Side-chain variants of a minibinder against a glutathione-dependent peroxiredoxin

The surface covered by this minibinder is a patch of helices and neighbouring loops on a glutathione-dependent peroxiredoxin from Pseudomonadota. It combines nonpolar side chains with small polar residues, exposed backbone and several acidic groups. The binder has 63 residues and meets the patch with two helices. All structures and changes in binding described here come from computation, not from measurement.

Target sequence: MPEGGRAIMELNYRKQGDEVPHTSFRIRENDEWRDMSYEEIFAGRSVVLFALPGAFTPTCTSTHLPGFVMQADEFHNKGIDGIYCLSVNDWFVMDAWRQSLNVGDEVTMLPDGNMDFTDQMGMLVEKRNLGFGERSWRYAMIVRDGVIASIFVEDINDPGDPFEVSSAPYLLEHLS

Starting binder sequence: PLTPEQELAIAQELMVEAYLRVLQMKREAGDDGEARAEYRRVLKELLELAQEIEQEMYRRVKQ

Structure prediction before any mutation:
């Protein structure tokens, strides 16, 4: 057993060279439910996907999402076809959050409320201490035709909510 | 005096306000090359400052 009776937790997440999960995301368009498919998001495209612990939460709202919105043009100039924000929340929550930050077409919200994508990525973490239940760990990745070209994962050994390597400026610096 | 947690919350609120103003600058610039250059300069400075403030305030809250 680990020292002091503390269990060492380890996320076994997907890495560079792996495919992203083949899941869909339940969204609303024109007041009707629709599933946004894996093919629609990833097939034949180079995309950025960043994930965070929750809509409306402080760091996600103040910095993480705004950074990608403000720098969307730079990503597109470097060949990125779309920028996606994932959270374990339903579409209603994510759309309200999008509106509160005046996000247009710069970033598309991916509501992972059923946790399928997050679980299959190996990024599902407990946030019971905050009353959040299970949520996504904070990360960002560049995905080319469904294959992870690079992935930047915040330090899983930090008991807080680190934000150092998954920001828009950081990804732009490391995008070739 | 404010606690480190309260100071961080205030800083995050101010960053959202600054973000919304910069986003407005971007949208008002449209295709105007000079206005877009102005927006991009301000954006770069804001992003650098915001990252430094967030990291410093987060470190203070953890202490």
């Amino acid at each position: 057993m680990p020292e002091g009776g503390r269990a060492i937790m380890e996320l076994n997440y997907r890495k560079q060279g792996d495919e992203v999960p083949h899941t869909s995301f339940r969204i609303r368009e024109n007041d009707e439910w629709r599933d946004m498919s894996y093919e629609e998001i990833f097939a034949g495209r180079s995309v950025v996907l960043f994930a965070l612990p929750g809509a409306f939460t402080p760091t996600c709202t103040s910095t993480h999402l705004p950074g990608f919105v403000m720098q969307a043009d730079e990503f597109h100039n470097k060949g990125i076809d779309g920028i996606y924000c994932l959270s374990v929340n339903d579409w209603f929550v994510m759309d309200a959050w999008r509106q509160s930050l005046n996000v247009g077409d710069e970033v598309t919200m991916l509501p992972d409320g059923n946790m399928d994508f997050t679980d299959q990525m190996g990024m599902l973490v407990e946030k019971r201490n905050l009353g959040f239940g299970e949520r996504s760990w904070r990360y960002a990745m560049i995905v080319r035709d469904g294959v992870i070209a690079s992935i930047f994962v915040e330090d899983i050994n930090d008991p807080g909510d680190p934000f150092e390597v998954s920001s828009a400026p950081y990804l732009l610096e490391h995008l070739s | 005096p404010l606690t480190p947690e309260q100071e961080l919350a205030i800083a995050q609120e101010l960053m959202v306000e600054a973000y919304l103003r910069v986003l407005q600058m971007k949208r008002e610039a449209g295709d105007d090359g000079e206005a877009r250059a102005e927006y991009r300069r301000v954006l770069k400075e804001l992003l650098e400052l915001a990252q430094e403030i967030e990291q410093e305030m987060y470190r203070r809250v953890k202490q």

In the starting design, binder helix 1 runs from target P58 and T59, past P66, V69 and M70, to L101, N102 and E106. Helix 2 also touches target M70 and forms salt bridges with target D73 and D158. Each variant is made from the best design so far and ranked against it.

Consider L43I and E54Y, made together in helix 2. Relative to the starting design, the predicted affinity is raised. I43 keeps the leucine's contact with target M70 and adds Q71. E54 hydrogen-bonds to target S62 and T63, whereas Y54 lies against target T59 and F163 and hydrogen-bonds to the D161 backbone. Binder L47 also gains target G67, and binder Q55 engages target F163 and E164. A ring ending in a hydroxyl plausibly suits this mix of nonpolar surface and exposed backbone, but neither edit can be credited alone. Both are carried forward.

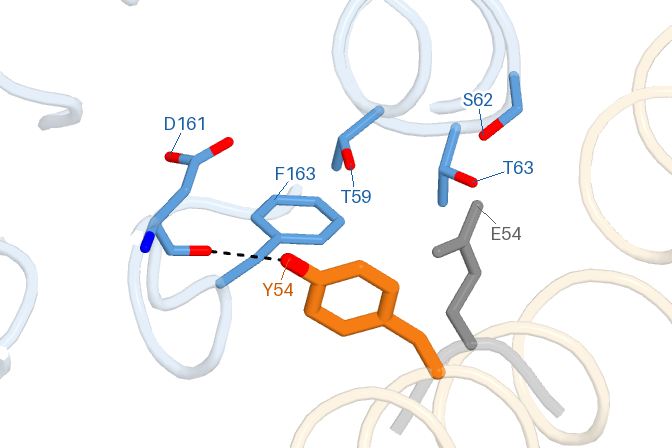
E54Y beside target T59, S62, T63, D161 and F163, with the old side chain in gray, the new one in orange and target residues in blue. The close-ups each come from a single predicted structure, whose polar contacts are dashed; only those that persist from model to model count as bonds in the text.

The variant with Q12W in helix 1 and Y54H in helix 2 is compared with the best design so far, and its predicted binding is far worse. Before the edits, Q12 rests on target P58 and S62 and hydrogen-bonds to T59, while Y54 spans target T59, D161 and F163. Afterwards the binder cannot be placed reliably. Tryptophan may crowd its site and histidine may fall short of the tyrosine's partners, although the effects are not separable. Neither edit is kept.

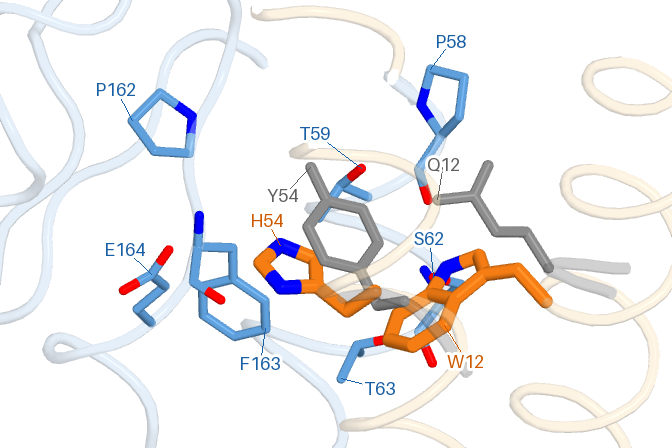
Q12W and Y54H laid onto the earlier design's pose, near target P58, T59, S62 and F163.

All told, the Y19Q variant is expected to bind the target far more weakly. Y19, in helix 1, sits among target P66, V69, M70 and L101 and hydrogen-bonds to the L101 backbone. With glutamine, no dependable bound arrangement emerges. A flexible amide can form hydrogen bonds, but it probably cannot replace a broad ring among these nonpolar side chains. Y19 stays.

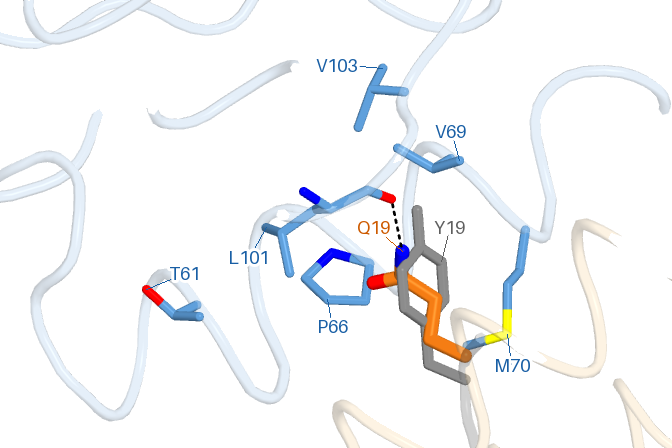
Y19Q among target P66, V69, M70 and L101.

With Y19F, the binder is predicted to underperform the best design so far. F19 still touches target P66 and M70 but loses V69 and L101, including the backbone hydrogen bond. Elsewhere, binder R40 gains contact with target E74. Because the edit removes only the hydroxyl, that group appears to matter, perhaps by holding the ring toward target L101. The edit is not kept.

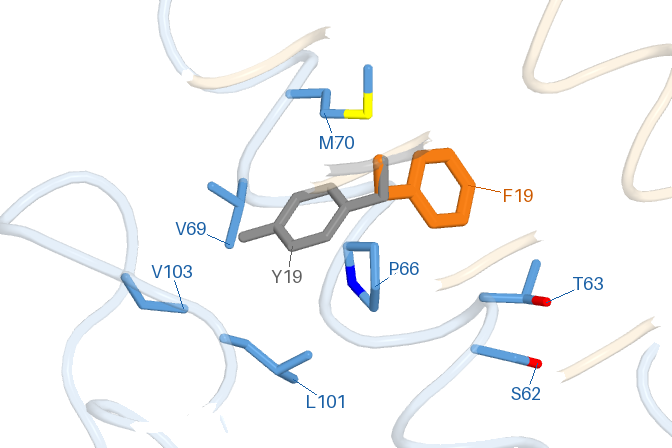
Y19F with target P66, V69, M70, L101 and their neighbours.

For the binder carrying R40N, the modelled association is on par with the best design so far. R40, in helix 2, only grazes target D73, whereas N40 hydrogen-bonds to it and touches target E74. Binder K26 gains a hydrogen bond to the target M70 backbone, while binder L46 loses contact with M70. These changes may offset one another, or exposed polar contacts may add little where water competes for them. R40 is retained.

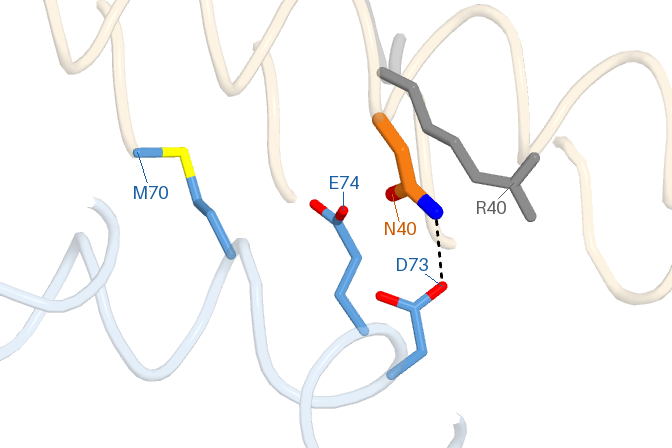
R40N beside target M70, D73 and E74.

Consider L47A with Y54H, both in helix 2. The predicted affinity falls far below that of the best design so far. L47 covers target G67, M70, Q71 and P169, and Y54 engages target T59, D161 and F163, but the edited binder has no trustworthy placement. Y54H has now appeared in two strongly disfavored pairs, which casts suspicion on histidine without isolating it. The effect of L47A alone cannot be read from this variant, and the pair is set aside.

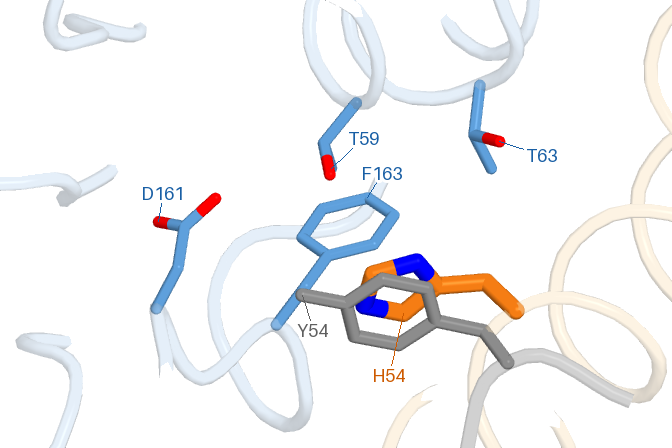
Y54H beside target T59, T63, D161 and F163.

The Y19R variant is weighed against the best design so far, and its computed binding is far worse. The tyrosine's contacts with target P66, V69, M70 and L101 give way to an uncertain binding geometry. Arginine is long and can donate hydrogen bonds, but burying its charge among nonpolar residues is likely to be costly. Tyrosine remains, and the milder loss with phenylalanine suggests that the ring matters as well as the hydroxyl.

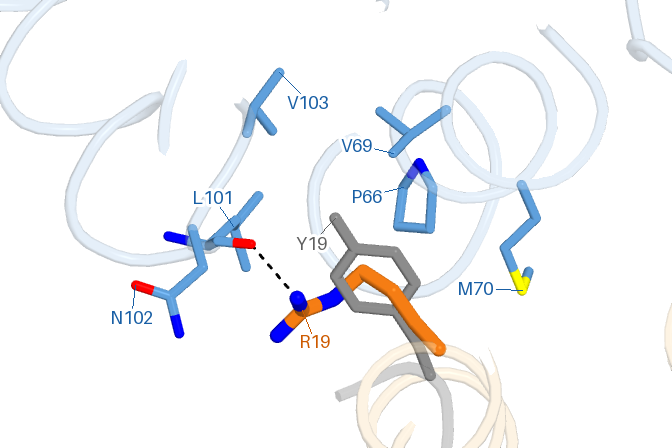
Y19R among target P66, V69, M70, L101, N102 and V103.

Overall, the Q12F variant is predicted to bind much more weakly. Q12 fits against target P58 and S62 and hydrogen-bonds to T59, whereas the variant yields no reliable complex. A phenylalanine side chain cannot make that bond and may be too bulky. This agrees with the tryptophan variant, and shows that an aromatic edit here can be disfavored even with binder Y54 intact. Q12 stays.

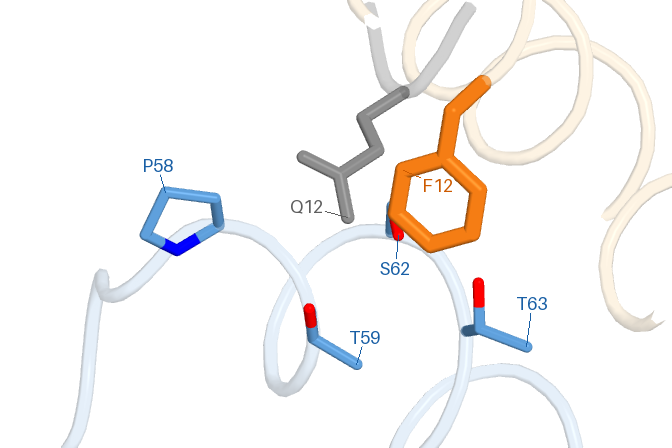
Q12F laid onto the earlier design's pose, beside target P58, T59, S62 and T63.

Assessed with M15Y, the binder underperforms the best design so far in predicted binding. Both methionine and tyrosine at this helix 1 position touch target S62, so the ring gains no new partner, and binder L47 loses contact with target G67. The stiffer side chain may shift how the helices sit, though the contacts give only a partial explanation. M15 is kept.

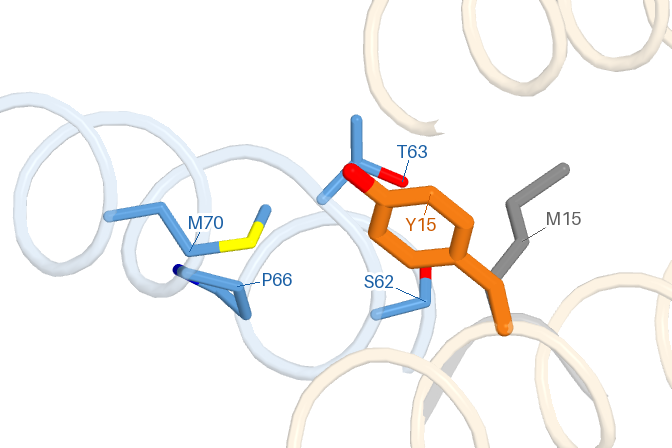
M15Y near target S62, T63, P66 and M70.

For the binder carrying L20Y, the predicted association is about level with the best design so far. Y20, in helix 1, preserves the leucine's contact with target L101 and adds a hydrogen bond to the target S100 backbone. There seems to be room for a ring, but the new bond may only replace one made with water. The edit is not carried forward.

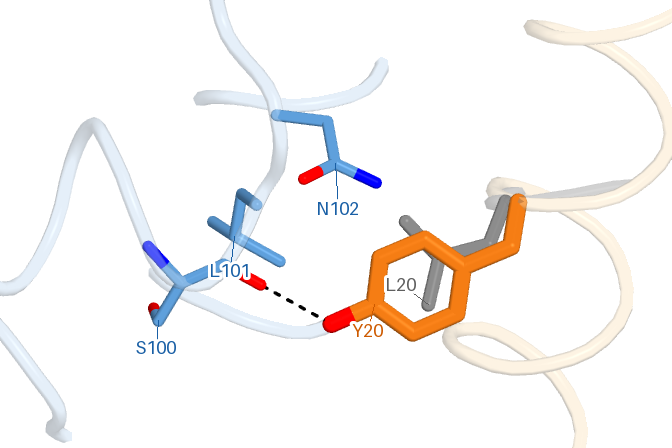
L20Y beside target S100, L101 and N102.

Consider V16Y, one turn earlier in helix 1. Relative to the best design so far, the computed affinity is greatly lowered. V16 sits against target T61 and S62. Y16 instead reaches target L101 and the S100 backbone, while binder L20 loses target L101 and binder L47 loses target G67. The ring probably cannot fit the space that valine fills, so it turns toward a neighbour's site and disturbs the wider interface. V16 stays.

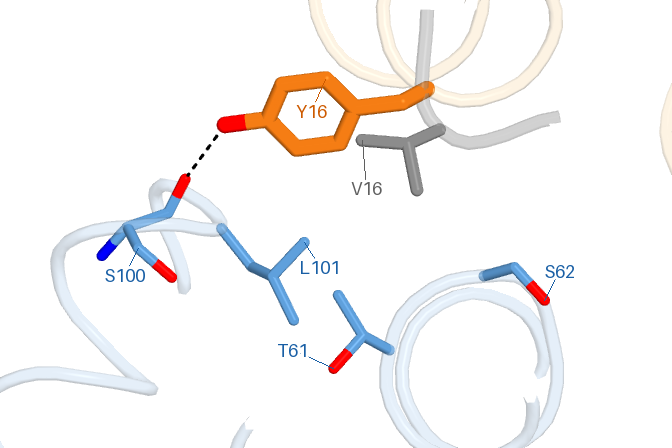
V16Y with target T61, S62, S100 and L101.

The L20Q variant is set against the best design so far, and its predicted binding is roughly equivalent. Glutamine exchanges the leucine's contact with target L101 for hydrogen bonds to target N102 and the S100 backbone, while binder R27 loses a hydrogen bond to N102. Together with L20Y, this suggests a tolerant position that accepts either nonpolar or polar contacts. L20 is retained.

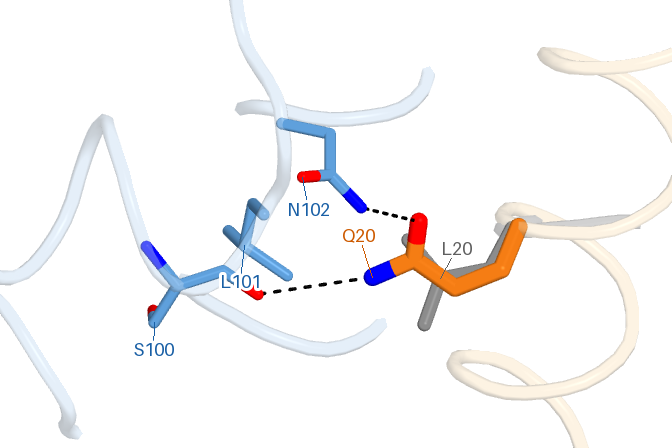
L20Q beside target S100, L101 and N102.

All told, the I43A variant is predicted to bind the target more strongly. Alanine keeps the isoleucine's contact with target M70 and gives up Q71. Binder Y39 now touches target M70 and hydrogen-bonds to its backbone, and binder K26 forms a salt bridge with target E106. Binder R27 loses a hydrogen bond to target N102, and binder Q55 its packing against target E164. A small, helix-favoring residue may let helix 2 settle better around the target's methionine. I43A is carried forward.

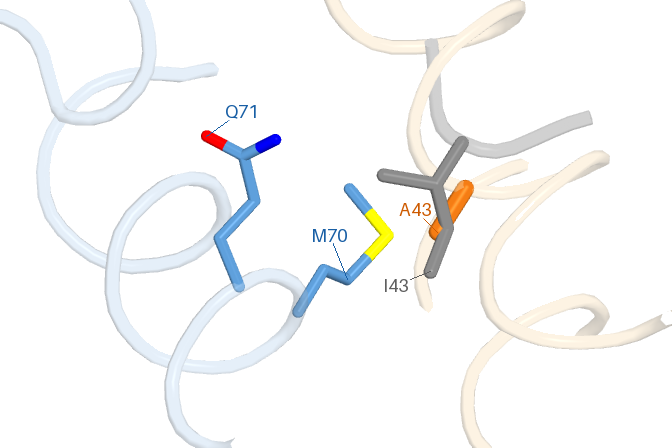
I43A beside target M70 and Q71.

With L47Y, the binder is expected to underperform the best design so far, which now includes A43. Tyrosine keeps the leucine's contacts with target G67, M70 and P169, loses Q71, and reaches T63, hydrogen-bonding to its backbone. Binder R40 gains target D73, but binder V22 and Y39 both lose target M70. The larger ring may win its own contacts by propping other residues away from the target. The edit is dropped.

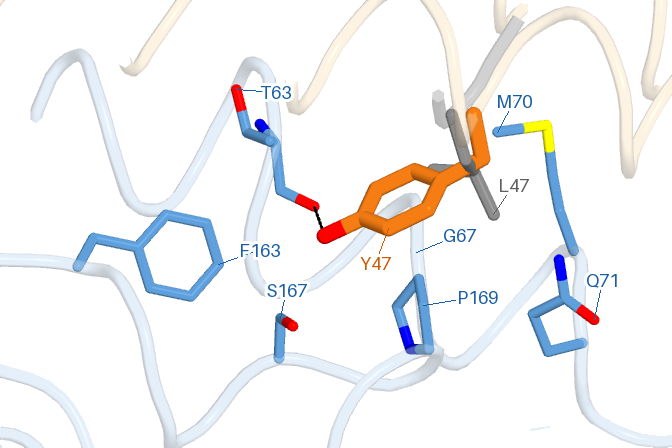
L47Y among target T63, G67, M70, Q71 and P169.

For the binder carrying L47G, the modelled association is strongly disfavored relative to the best design so far. Leucine touches target G67, M70, Q71 and P169, but with glycine the binder's position is unresolved. Glycine leaves no side chain to meet the target and makes the backbone more flexible, which probably destabilizes helix 2. This edit is not kept.

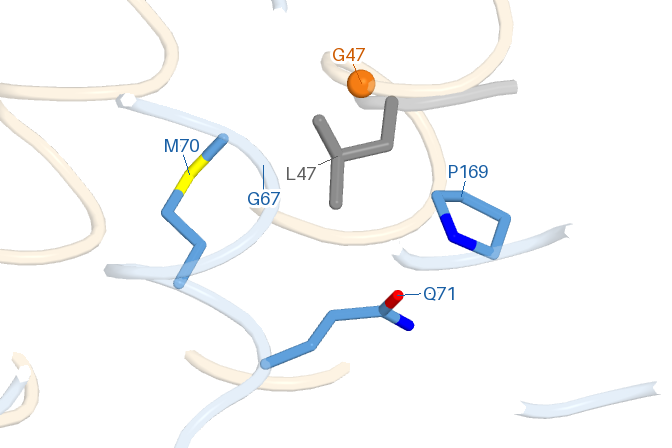
L47G laid onto the earlier design's pose, near target G67, M70, Q71 and P169.

Consider L23I in helix 1. The predicted affinity is neither clearly raised nor lowered. Both isomers rest on target V69 and N102. Binder R27 regains a hydrogen bond to target N102, while binder Y39 loses its packing against target M70 and binder Q55 its bond to the target F163 backbone. Similar size and nonpolar character appear to matter more here than where the side chain branches. L23 stays.

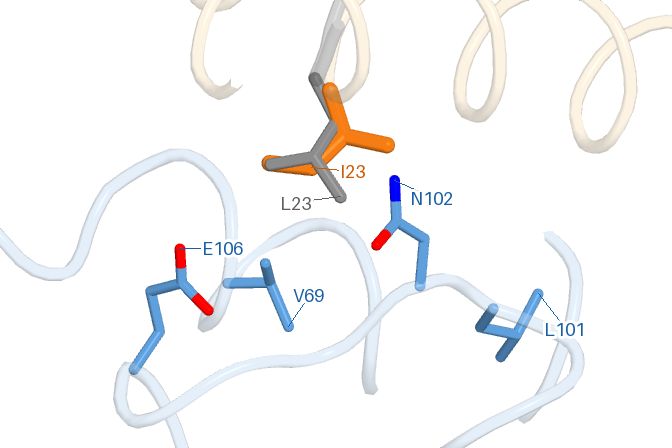
L23I near target V69, L101, N102 and E106.

The L47A variant is compared with the best design so far, and its predicted binding is better. Of the leucine's target partners, G67, M70, Q71 and P169, alanine keeps only Q71. Along helix 2, however, binder R40 forms a salt bridge with target E74, binder E48 meets target P169, and binder Q51 hydrogen-bonds to target S167 in place of the F163 backbone. Binder Y39 loses its packing against target M70.

Alanine may allow the helix to reseat while preserving the rigidity that glycine lacks. The result also points toward Y54H as the problem in the earlier pairing with L47A, although that variant had isoleucine at binder position 43. L47A is carried forward.

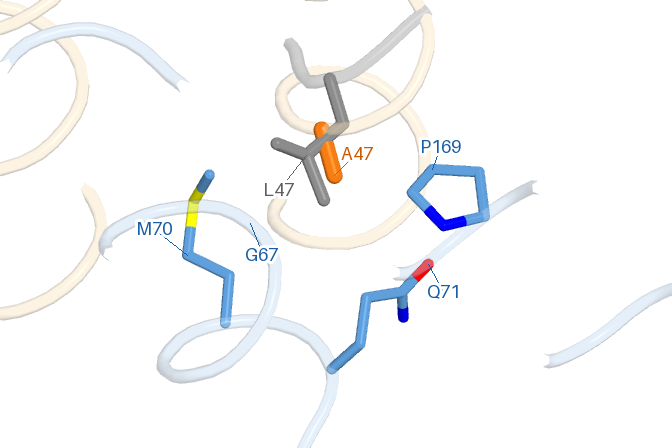
L47A beside target G67, M70, Q71 and P169.

Overall, the K44T variant is expected to bind about as well as the best design so far. K44, in helix 2, makes only marginal contact with target Q71, whereas T44 hydrogen-bonds to it. As at binder positions 20 and 40, an added polar contact brings no clear advantage, possibly because water serves equally well. K44 is retained.

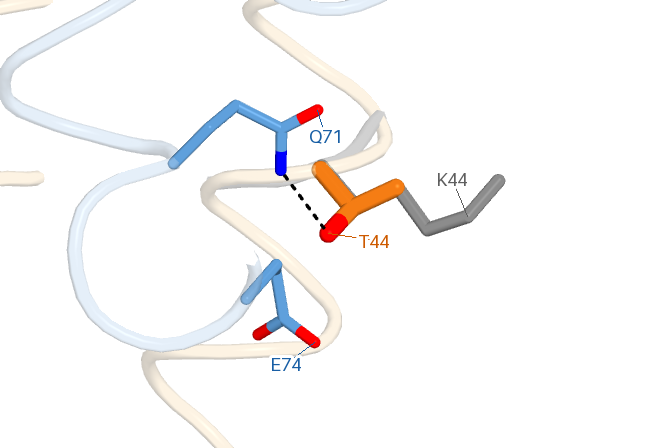
K44T beside target Q71 and E74.

The best design overall differs from the start by L43A, L47A and E54Y. Its predicted binding is far better than that of the starting design, and its interface is modelled with confidence.

Final binder sequence: PLTPEQELAIAQELMVEAYLRVLQMKREAGDDGEARAEYRRVAKELAELAQEIYQEMYRRVKQ

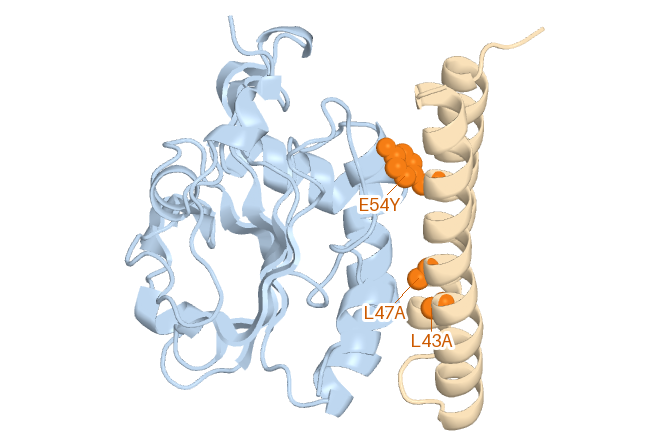
The final complex, with the target in pale blue, the binder in pale orange and the side chains that differ from the start as orange spheres.

On binder helix 1, the predictions favor tyrosine at position 19, with its ring among target P66, V69, M70 and L101 and its hydroxyl at the L101 backbone. Near target P58 to S62, they favor glutamine at 12, compact valine at 16 and methionine at 15 over the aromatic replacements tried. Position 20 accepts leucine, tyrosine or glutamine, and position 23 accepts leucine or isoleucine.

On helix 2, the predictions favor alanine at 43 and 47, facing target M70 and Q71, and tyrosine at 54 against target T59, D161 and F163, although position 54 is only ever edited in pairs. In the final model, binder K26, R27, R36, R40 and K62 complement the target's acidic E106, D73, E74 and D158, while new hydrogen bonds from positions 20, 40 or 44 offer little. The edits to avoid are replacing Y19, placing aromatic rings at 12, 15, 16 or 47, putting glycine at 47 and, probably, putting histidine at 54.